# Designing a nanobody against a DUF2283 domain-containing protein

The target, a DUF2283 domain-containing protein from Thermoprotei: MPDPAREYLIGNLDRVRLDYDRATDTLHISFGEPPEEVDEAILTEEDIGYRIKDGRIVSITIYNLLKRLGLEV

The starting nanobody, numbered sequentially along the chain: QVQLQESGGGLVQPGGSLRLSCAASGRTSNINAYSWFRQAPGKEREFVAVAVKSNGEMFYADSVQGRFTVSRDDAKNTVYLQMNSLKPEDTAVYYCAIGQGVSRRRTYDYWGQGTQVTVSS

Predicted structure:
């Protein structure tokens, strides 16, 4: 889990991309150009994936998007 | 159906390394999440890592981030867990779990019987 004493930094808020993969019910949120590698990749208790490079969130992955909203799965 | 076979557990000293394997056989065409869980004595089974087939992403619990690496061999339909810098707190039975949906919860469709990892002097 992220360090609660530290504010979340997001990579590039001017270049946000959303990509929903219907086959896997997964929403990908990217901030700027994807780096080749990341420093951390953490899956939370809420099935949200965070990828972090140089102290910045570079992507967020929301698994089971429609399922968690009570919609078609 | 799907059958899972874990291997690679054992006794290791603190700071050591082990590599776990989980071979999946049977009907795996709809499997997307290949994960590892562990259960220490007297504790609930907890998430360790997941490798996601559809997007190639890997995710970890905070407690193992930077020390453990999950990976897959698609041709062998096998998921691995490379465990480095092992601590006594990593002592547990490690379970392979796979299913269609990616989840940190214990809701996977298929589970192995587990392999013991013991980290002790």
């Amino acid at each position: 889990m992220p360090d609660p004493a530290r504010e979340y930094l997001i990579g590039n808020l001017d270049r946000v991309r959303l990509d929903y993969d219907r086959a896997t019910d997964t929403l990908h949120i990217s901030f700027g150009e994807p780096p080749e590698e990341v420093d951390e990749a953490i899956l939370t208790e809420e099935d949200i994936g965070y990828r972090i490079k140089d102290g910045r969130i570079v992507s967020i992955t929301i698994y089971n998007l429609l399922k968690r909203l009570g919609l078609e799965v | 159906q799907v059958q899972l076979q874990e291997s690679g557990g054992g006794l290791v000293q603190p700071g050591g390394s082990l590599r776990l394997s989980c071979a999946a056989s049977g009907r795996t065409s709809n499997i997307n999440a290949y994960s590892w869980f562990r259960q220490a004595p007297g504790k609930e089974r907890e998430f360790v890592a997941v490798a996601v087939k559809s997007n190639g992403e890997m995710f970890y619990a905070d407690s193992v981030q930077g020390r453990f690496t999950v990976s897959r061999d698609d041709a062998k339909n096998t998921v691995y867990l490379q465990m480095n810098s092992l601590k006594p707190e990593d002592t547990a039975v490690y379970y392979c779990a796979i299913g269609q949906g990616v989840s940190r919860r214990r809701t996977y469709d298929y589970w192995g019987q587990g392999t013991q990892v013991t980290v002790s002097s």

All structures and binding effects here are predictions, not measurements, and may be mistaken.

## CDR2 against the target's strands

What happens when the binder's CDR2 takes the change F59K? The variant ranks far worse than the starting design. F59 lies against the target's A41, I42, L43, G49, R51 and Y63, and with lysine no reliable bound structure emerges. A flexible, charged chain is probably a poor substitute for a flat ring on this largely nonpolar patch.

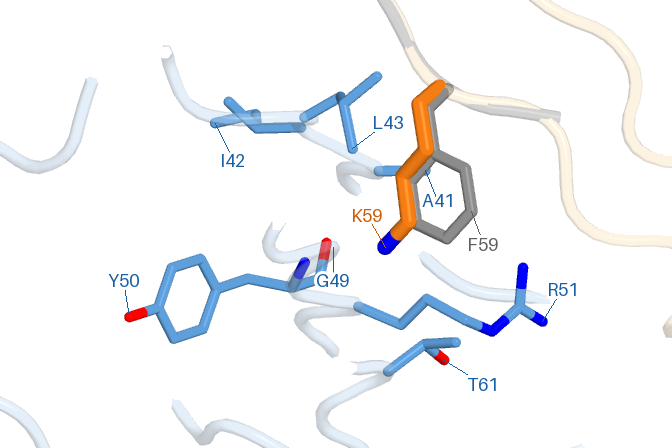
F59K overlaid on the earlier pose, with the old side chain gray, the new one orange and target residues, including A41, L43 and R51, blue. Each close-up shows one of several predicted models, with close polar atoms joined by dashes; the text goes by what most predictions agree on, which may be fewer bonds.

How does N55D, also in CDR2, compare with the starting design? It ranks far better and becomes the current lead. Like asparagine, aspartate rests on the target's H28 and hydrogen-bonds to its Y63. Elsewhere, the binder's Q65 gains a hydrogen bond to the target's D39 backbone and contact with I42, while the binder's E57 and S103 lose hydrogen bonds. A carboxylate may be a stronger acceptor for the tyrosine hydroxyl, but the contacts do not clearly explain so large a gain.

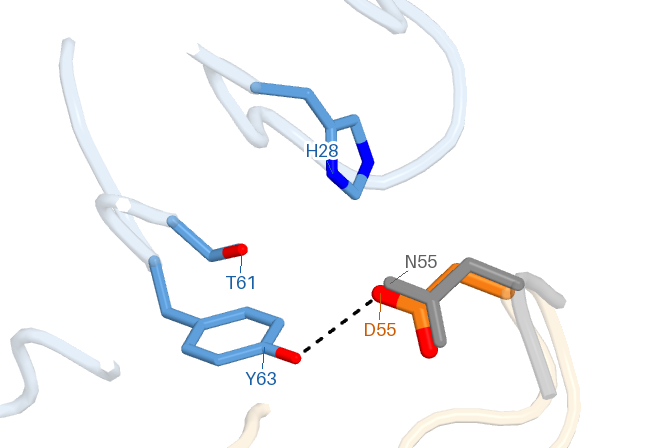
N55D with the target's H28, T61 and Y63.

What does V50E do in the binder's CDR2? This variant ranks far worse than the current lead. V50 only grazes the target's L43, yet with glutamate the complex cannot be modelled with confidence. The change may force a charge into a sheltered, nonpolar space, or disturb the nanobody's own structure.

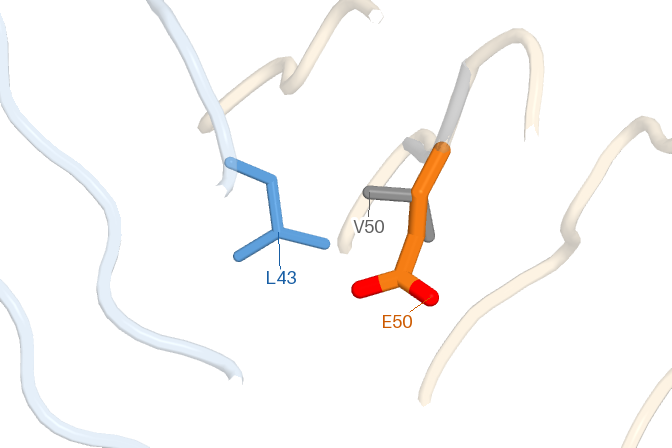
V50E overlaid on the earlier pose, beside the target's L43.

Can methionine take the place of the binder's F59? F59M ranks far worse. The ring's broad contact, from the target's A41 across to Y63, gives way to an uncertain binding mode. Methionine is hydrophobic and fairly large, so the result suggests that this site also calls for a particular shape.

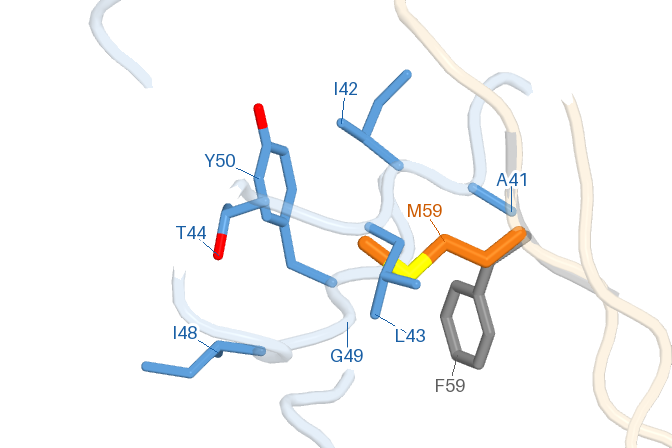
F59M overlaid on the earlier pose, near the target's A41, I42, L43 and G49.

What about threonine at the same binder position? F59T also ranks far worse, with no dependable placement on the target. Threonine is short and partly polar, and probably leaves much of the surface that phenylalanine covers unfilled.

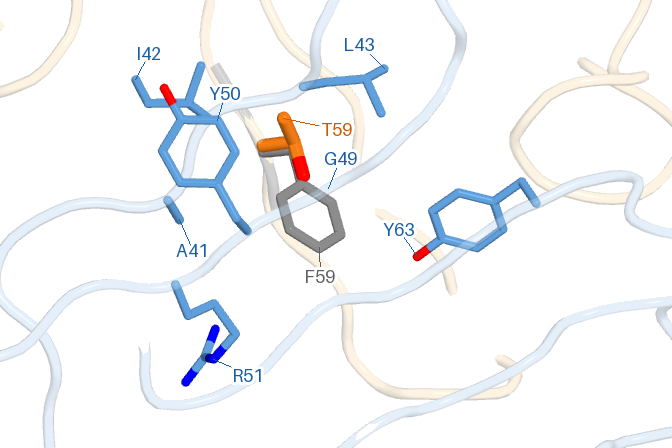
F59T overlaid on the earlier pose, near the target's L43, G49, R51 and Y63.

## The target's L43 to D47 segment and the residues facing it

What follows from reversing a charge in the binder's CDR3 with R104E? The variant ranks far worse than the current lead. Glutamate keeps arginine's packing against the target's L43, T44 and E45, along with the hydrogen bond from its own backbone to the target's D47. However, it loses the hydrogen bond to the L43 backbone and puts a negative charge close to E45. Repulsion from this acidic stretch is the likely cost.

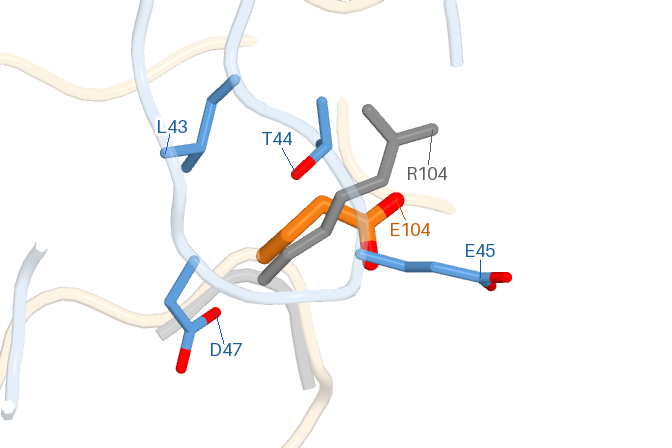
R104E with the target's L43, T44, E45 and D47.

How does the binder fare with F59V, back in CDR2? It ranks far worse, and the prediction settles on no trustworthy complex. Valine is wholly nonpolar and suits a strand, but it is probably too short to span the patch from the target's A41 to Y63 as the ring does.

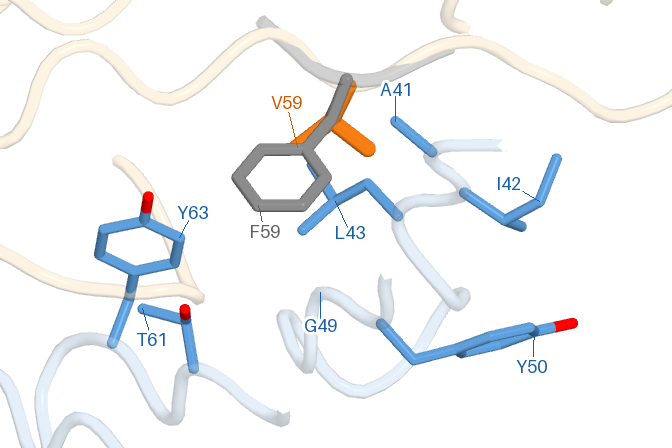
F59V overlaid on the earlier pose, near the target's A41, L43, G49 and Y63.

What if the binder's position 104 is polar but neutral, as in R104N? The variant ranks about level with the current lead, which stays in place. Asparagine retains the packing and the hydrogen bonds to the target's L43 and D47, and adds a hydrogen bond to the T44 backbone. Arginine's positive charge therefore seems dispensable, even beside acidic residues.

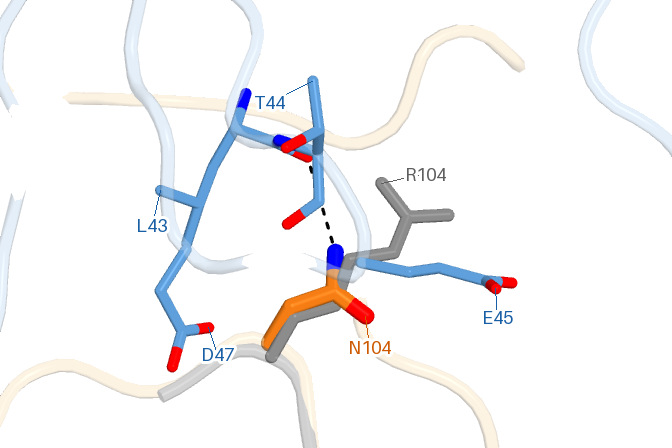
R104N with the target's L43, T44, E45 and D47.

And what does an aromatic ring do there? R104F ranks better and is carried forward with N55D as the current lead. Phenylalanine gives up the hydrogen bond to the target's L43 backbone, but still lies against L43, T44 and E45 and keeps the backbone link to D47. The binder's V102 now touches L43 as well, so fuller nonpolar cover of that leucine may contribute. Since the lost hydrogen bond is evidently expendable, charge becomes the more plausible reason for glutamate's result.

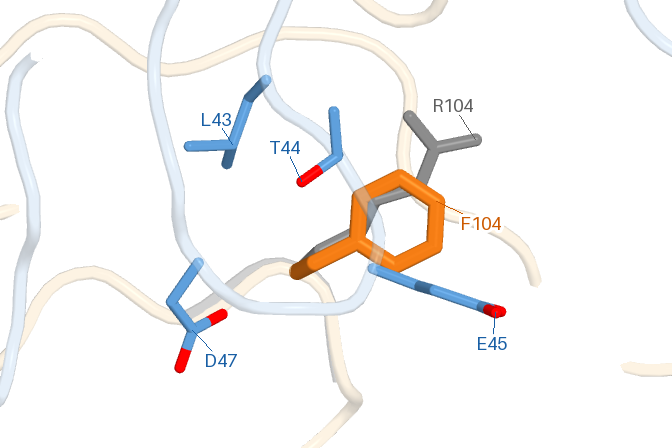
R104F with the target's L43, T44, E45 and D47.

What is the effect of trimming that side chain with F104A? The ranking is about the same, and the current lead keeps F104. Alanine still touches the target's L43 and makes the backbone hydrogen bond to D47, but contact with T44 and E45 goes, as does the packing of the binder's V102 on L43. Meanwhile, the binder's S103 gains a hydrogen bond to D47, and its R105 gains one to the E45 backbone. These may offset the losses, and the ring itself appears not to be essential.

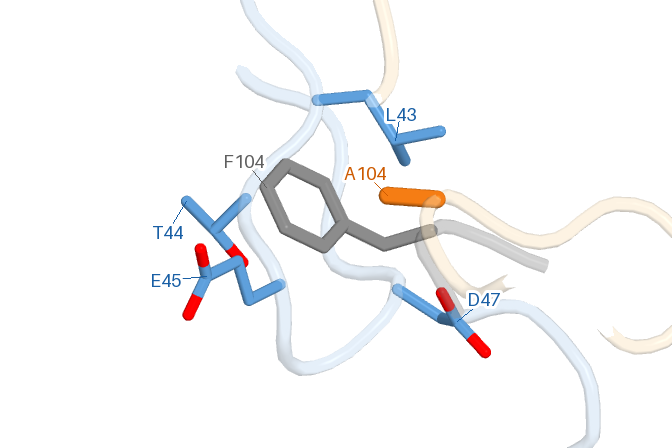
F104A with the target's L43, T44, E45 and D47.

## CDR2 and CDR3 around the target's H28, Y63 and N64

How does V52Y in the binder's CDR2 compare? It ranks far worse than the current lead. V52 sits against the target's Y63, whereas the tyrosine variant yields no convincing bound arrangement. The likeliest reading is crowding, since the binder's D55, F59 and V102 also meet Y63 and may leave little room for another ring.

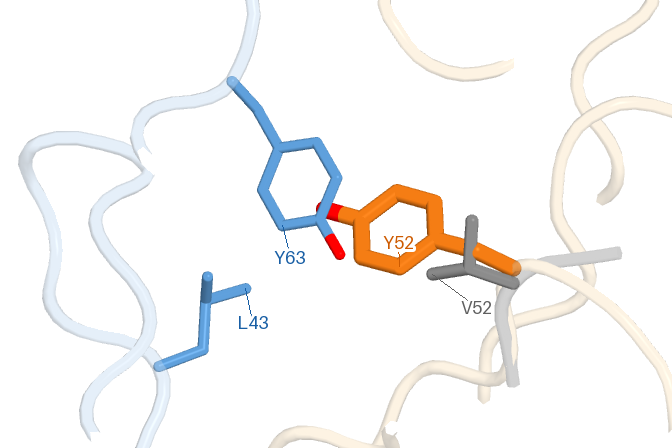
V52Y overlaid on the earlier pose, beside the target's L43 and Y63.

What comes of changing CDR2 and CDR3 together with E57F/R106G? The variant ranks better, and both changes join the current lead. The binder's E57 packs against the target's R51 and forms a salt bridge with it. F57 gives up the bridge but rests on both R51 and H28, side chains whose flat groups can pair well with an aromatic ring. Neither arginine nor glycine at binder position 106 makes lasting contact with the target, though glycine could alter the loop's flexibility. A close approach between the like charges of the binder's D62 and the target's E40 also disappears. The new packing is a plausible contributor, but neither change is tested alone.

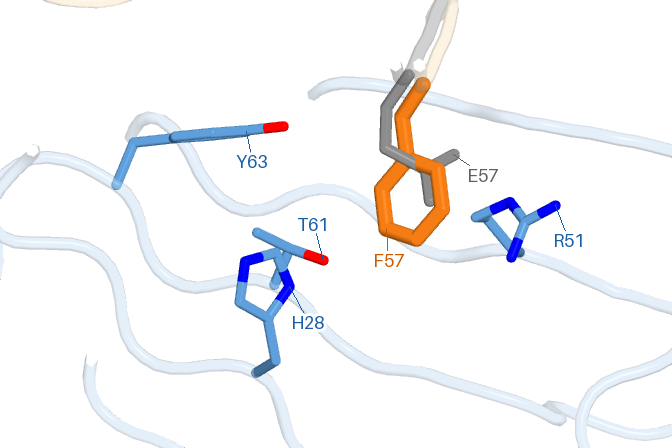
E57F with the target's H28, R51, T61 and Y63.

What about D55G/G101D, which removes an aspartate from CDR2 and adds one to CDR3? This pair ranks worse than the current lead. Glycine at binder position 55 loses both the contact with the target's H28 and the hydrogen bond to Y63. At position 101, where glycine only brushes the target's N64, aspartate forms a salt bridge with the target's K67. The binder's S54 gains a hydrogen bond to the target's D21, and the binder's D62 again comes close to the target's E40. The losses at position 55 may outweigh the new bonds, although the effects of the paired changes cannot be separated.

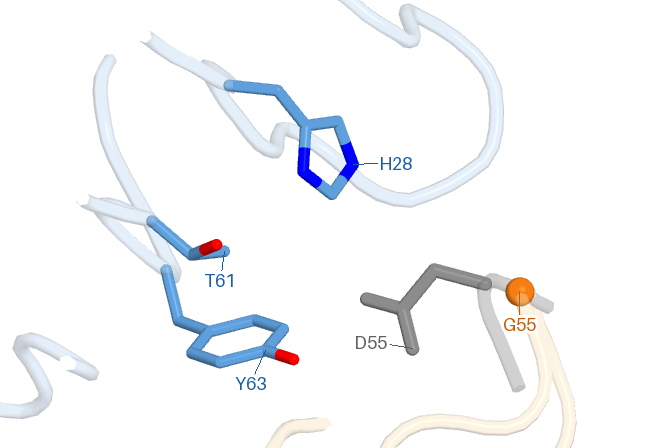
D55G with the target's H28, T61 and Y63.

How does aspartate fare at binder position 50? V50D ranks far worse, and valine's light touch on the target's L43 gives way to an unreliable model of the complex. Aspartate and glutamate behave alike despite their different lengths, which suggests that the site needs something valine offers, such as nonpolar packing or support for the local backbone.

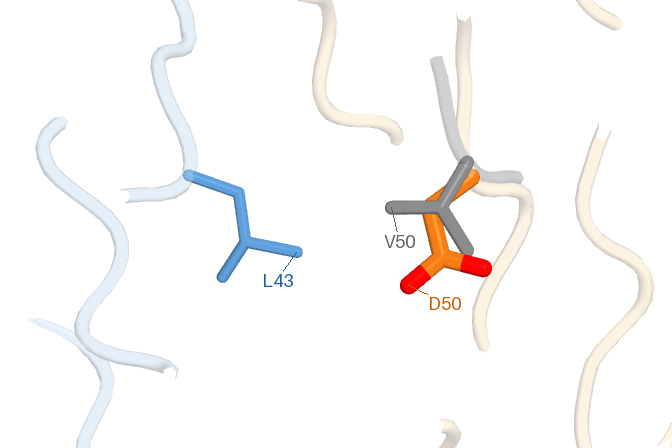
V50D beside the target's L43.

What does G101K do in the binder's CDR3? It leaves the ranking essentially unchanged, so the current lead retains glycine. In place of glycine's faint contact with the target's N64, lysine reaches the target's E72 and forms a salt bridge. At the edge of an interface, water competes for both charges and a long side chain loses freedom, so such a bridge may bring little net benefit.

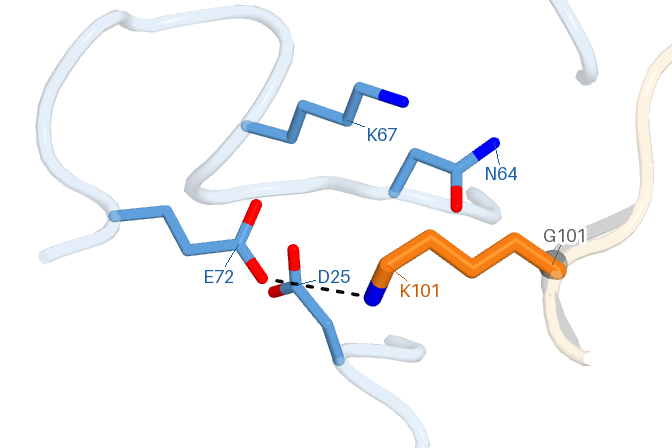
G101K with the target's D25, N64, K67 and E72.

## The aromatic patch and the rim of the interface

What happens with proline at binder position 50? V50P ranks far worse than the current lead, with no well-defined complex in which to look for valine's slight contact with the target's L43. Proline is uncharged, so charge cannot account for every result here. It also lacks a backbone NH and fits poorly within strands. Taken together, the variants suggest that V50 helps hold CDR2 in shape.

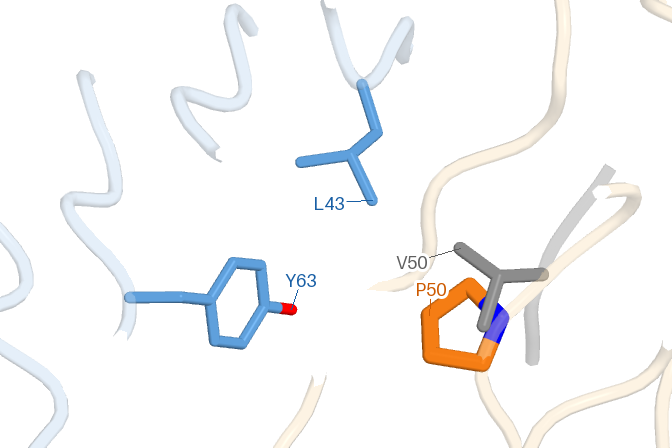
V50P beside the target's L43 and Y63.

What difference does the added hydroxyl of F59Y make to the binder? The variant ranks worse, though by less than the nonaromatic replacements. Tyrosine keeps phenylalanine's packing partners and adds a hydrogen bond to the target's Y63. However, the binder's Y60 loses its backbone pairing with the target's L43, and the binder's Q65 loses contact with I42. Making room for the hydroxyl may shift the binder enough to loosen the pairing between the two strands.

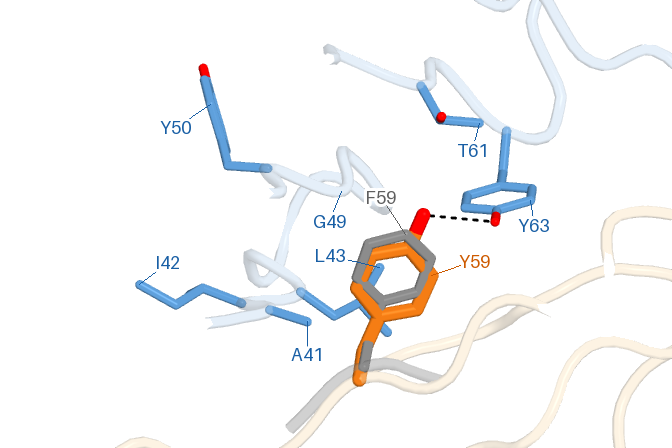
F59Y with the target's A41, I42, L43, G49 and Y63.

How do the two histidines of G101H/R105H affect the binder's CDR3? The variant ranks about even with the current lead, and neither change is kept. H101 turns a marginal contact with the target's N64 into a hydrogen bond, and H105 replaces a marginal contact with the target's E45 with a hydrogen bond to its backbone. These peripheral bonds may simply replace ones that water would otherwise make.

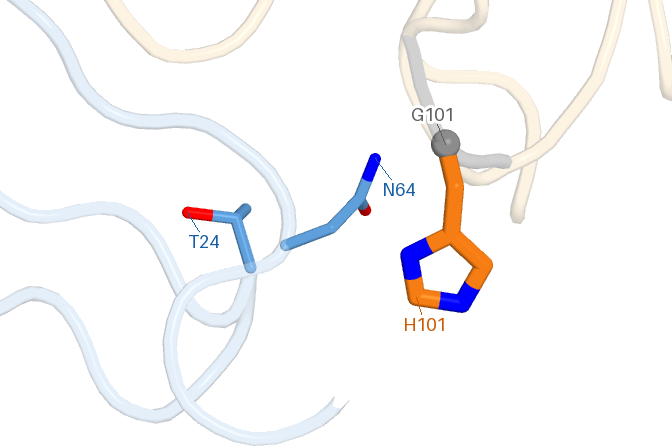
G101H with the target's T24 and N64.

What results from S54N/F104R, which changes CDR2 and restores the original arginine in CDR3? It ranks worse, and the current lead stands. The binder's N54 packs against the target's T24, which serine hardly reaches. R104 keeps phenylalanine's contacts and regains the hydrogen bond to the target's L43 backbone. Yet the binder's Y60 loses its backbone pairing with L43 and its Q65 leaves the target's I42, as with F59Y. The outcome agrees with the earlier advantage of phenylalanine over arginine, but a contribution from S54N cannot be excluded.

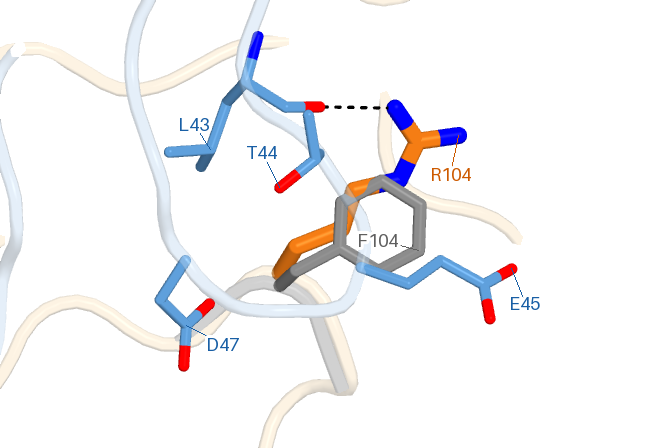
F104R with the target's L43, T44, E45 and D47.

## What this target wants from a binder

The best design overall carries N55D/E57F/R104F/R106G. It ranks far better than the starting nanobody, and its interface is predicted with confidence.

Its sequence is: QVQLQESGGGLVQPGGSLRLSCAASGRTSNINAYSWFRQAPGKEREFVAVAVKSDGFMFYADSVQGRFTVSRDDAKNTVYLQMNSLKPEDTAVYYCAIGQGVSFRGTYDYWGQGTQVTVSS

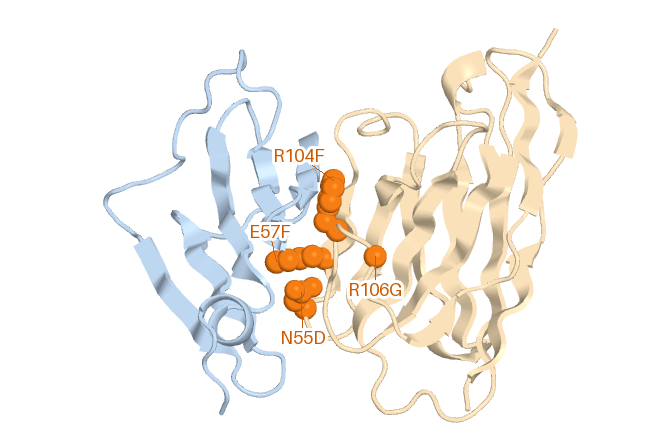
The whole final complex, with the target pale blue, the binder pale orange and the side chains that differ from the start shown as orange spheres.

The predictions favor a binder that pairs with the target's strand from A41 to L43 and covers the neighboring patch around L43 and Y63. The binder's Y60 supplies the backbone pairing, Q65 holds the same strand, and F47 and V102 help cover L43. At the center, binder position 59 calls for phenylalanine: lysine, methionine, threonine and valine all rank far worse, and even tyrosine carries a cost. Valine is favored at positions 50 and 52, with acids and proline to be avoided at the first and bulky tyrosine at the second.

Facing the target's H28 and Y63, the predictions favor aspartate at binder position 55. Phenylalanine at 57 appears to suit the target's H28 and R51, though its benefit is seen only together with R106G. Binder position 104 keeps its backbone hydrogen bond to the target's D47 with every side chain tried. Phenylalanine ranks better than arginine there and alanine does about as well as phenylalanine, while a negative charge beside the target's E45 is strongly disfavored.

Extra salt bridges and hydrogen bonds from binder positions 101 and 105 bring no evident gain in predicted binding. The predictions instead favor preserving the central packing and the strand pairing, and avoiding changes that add a polar contact at their expense.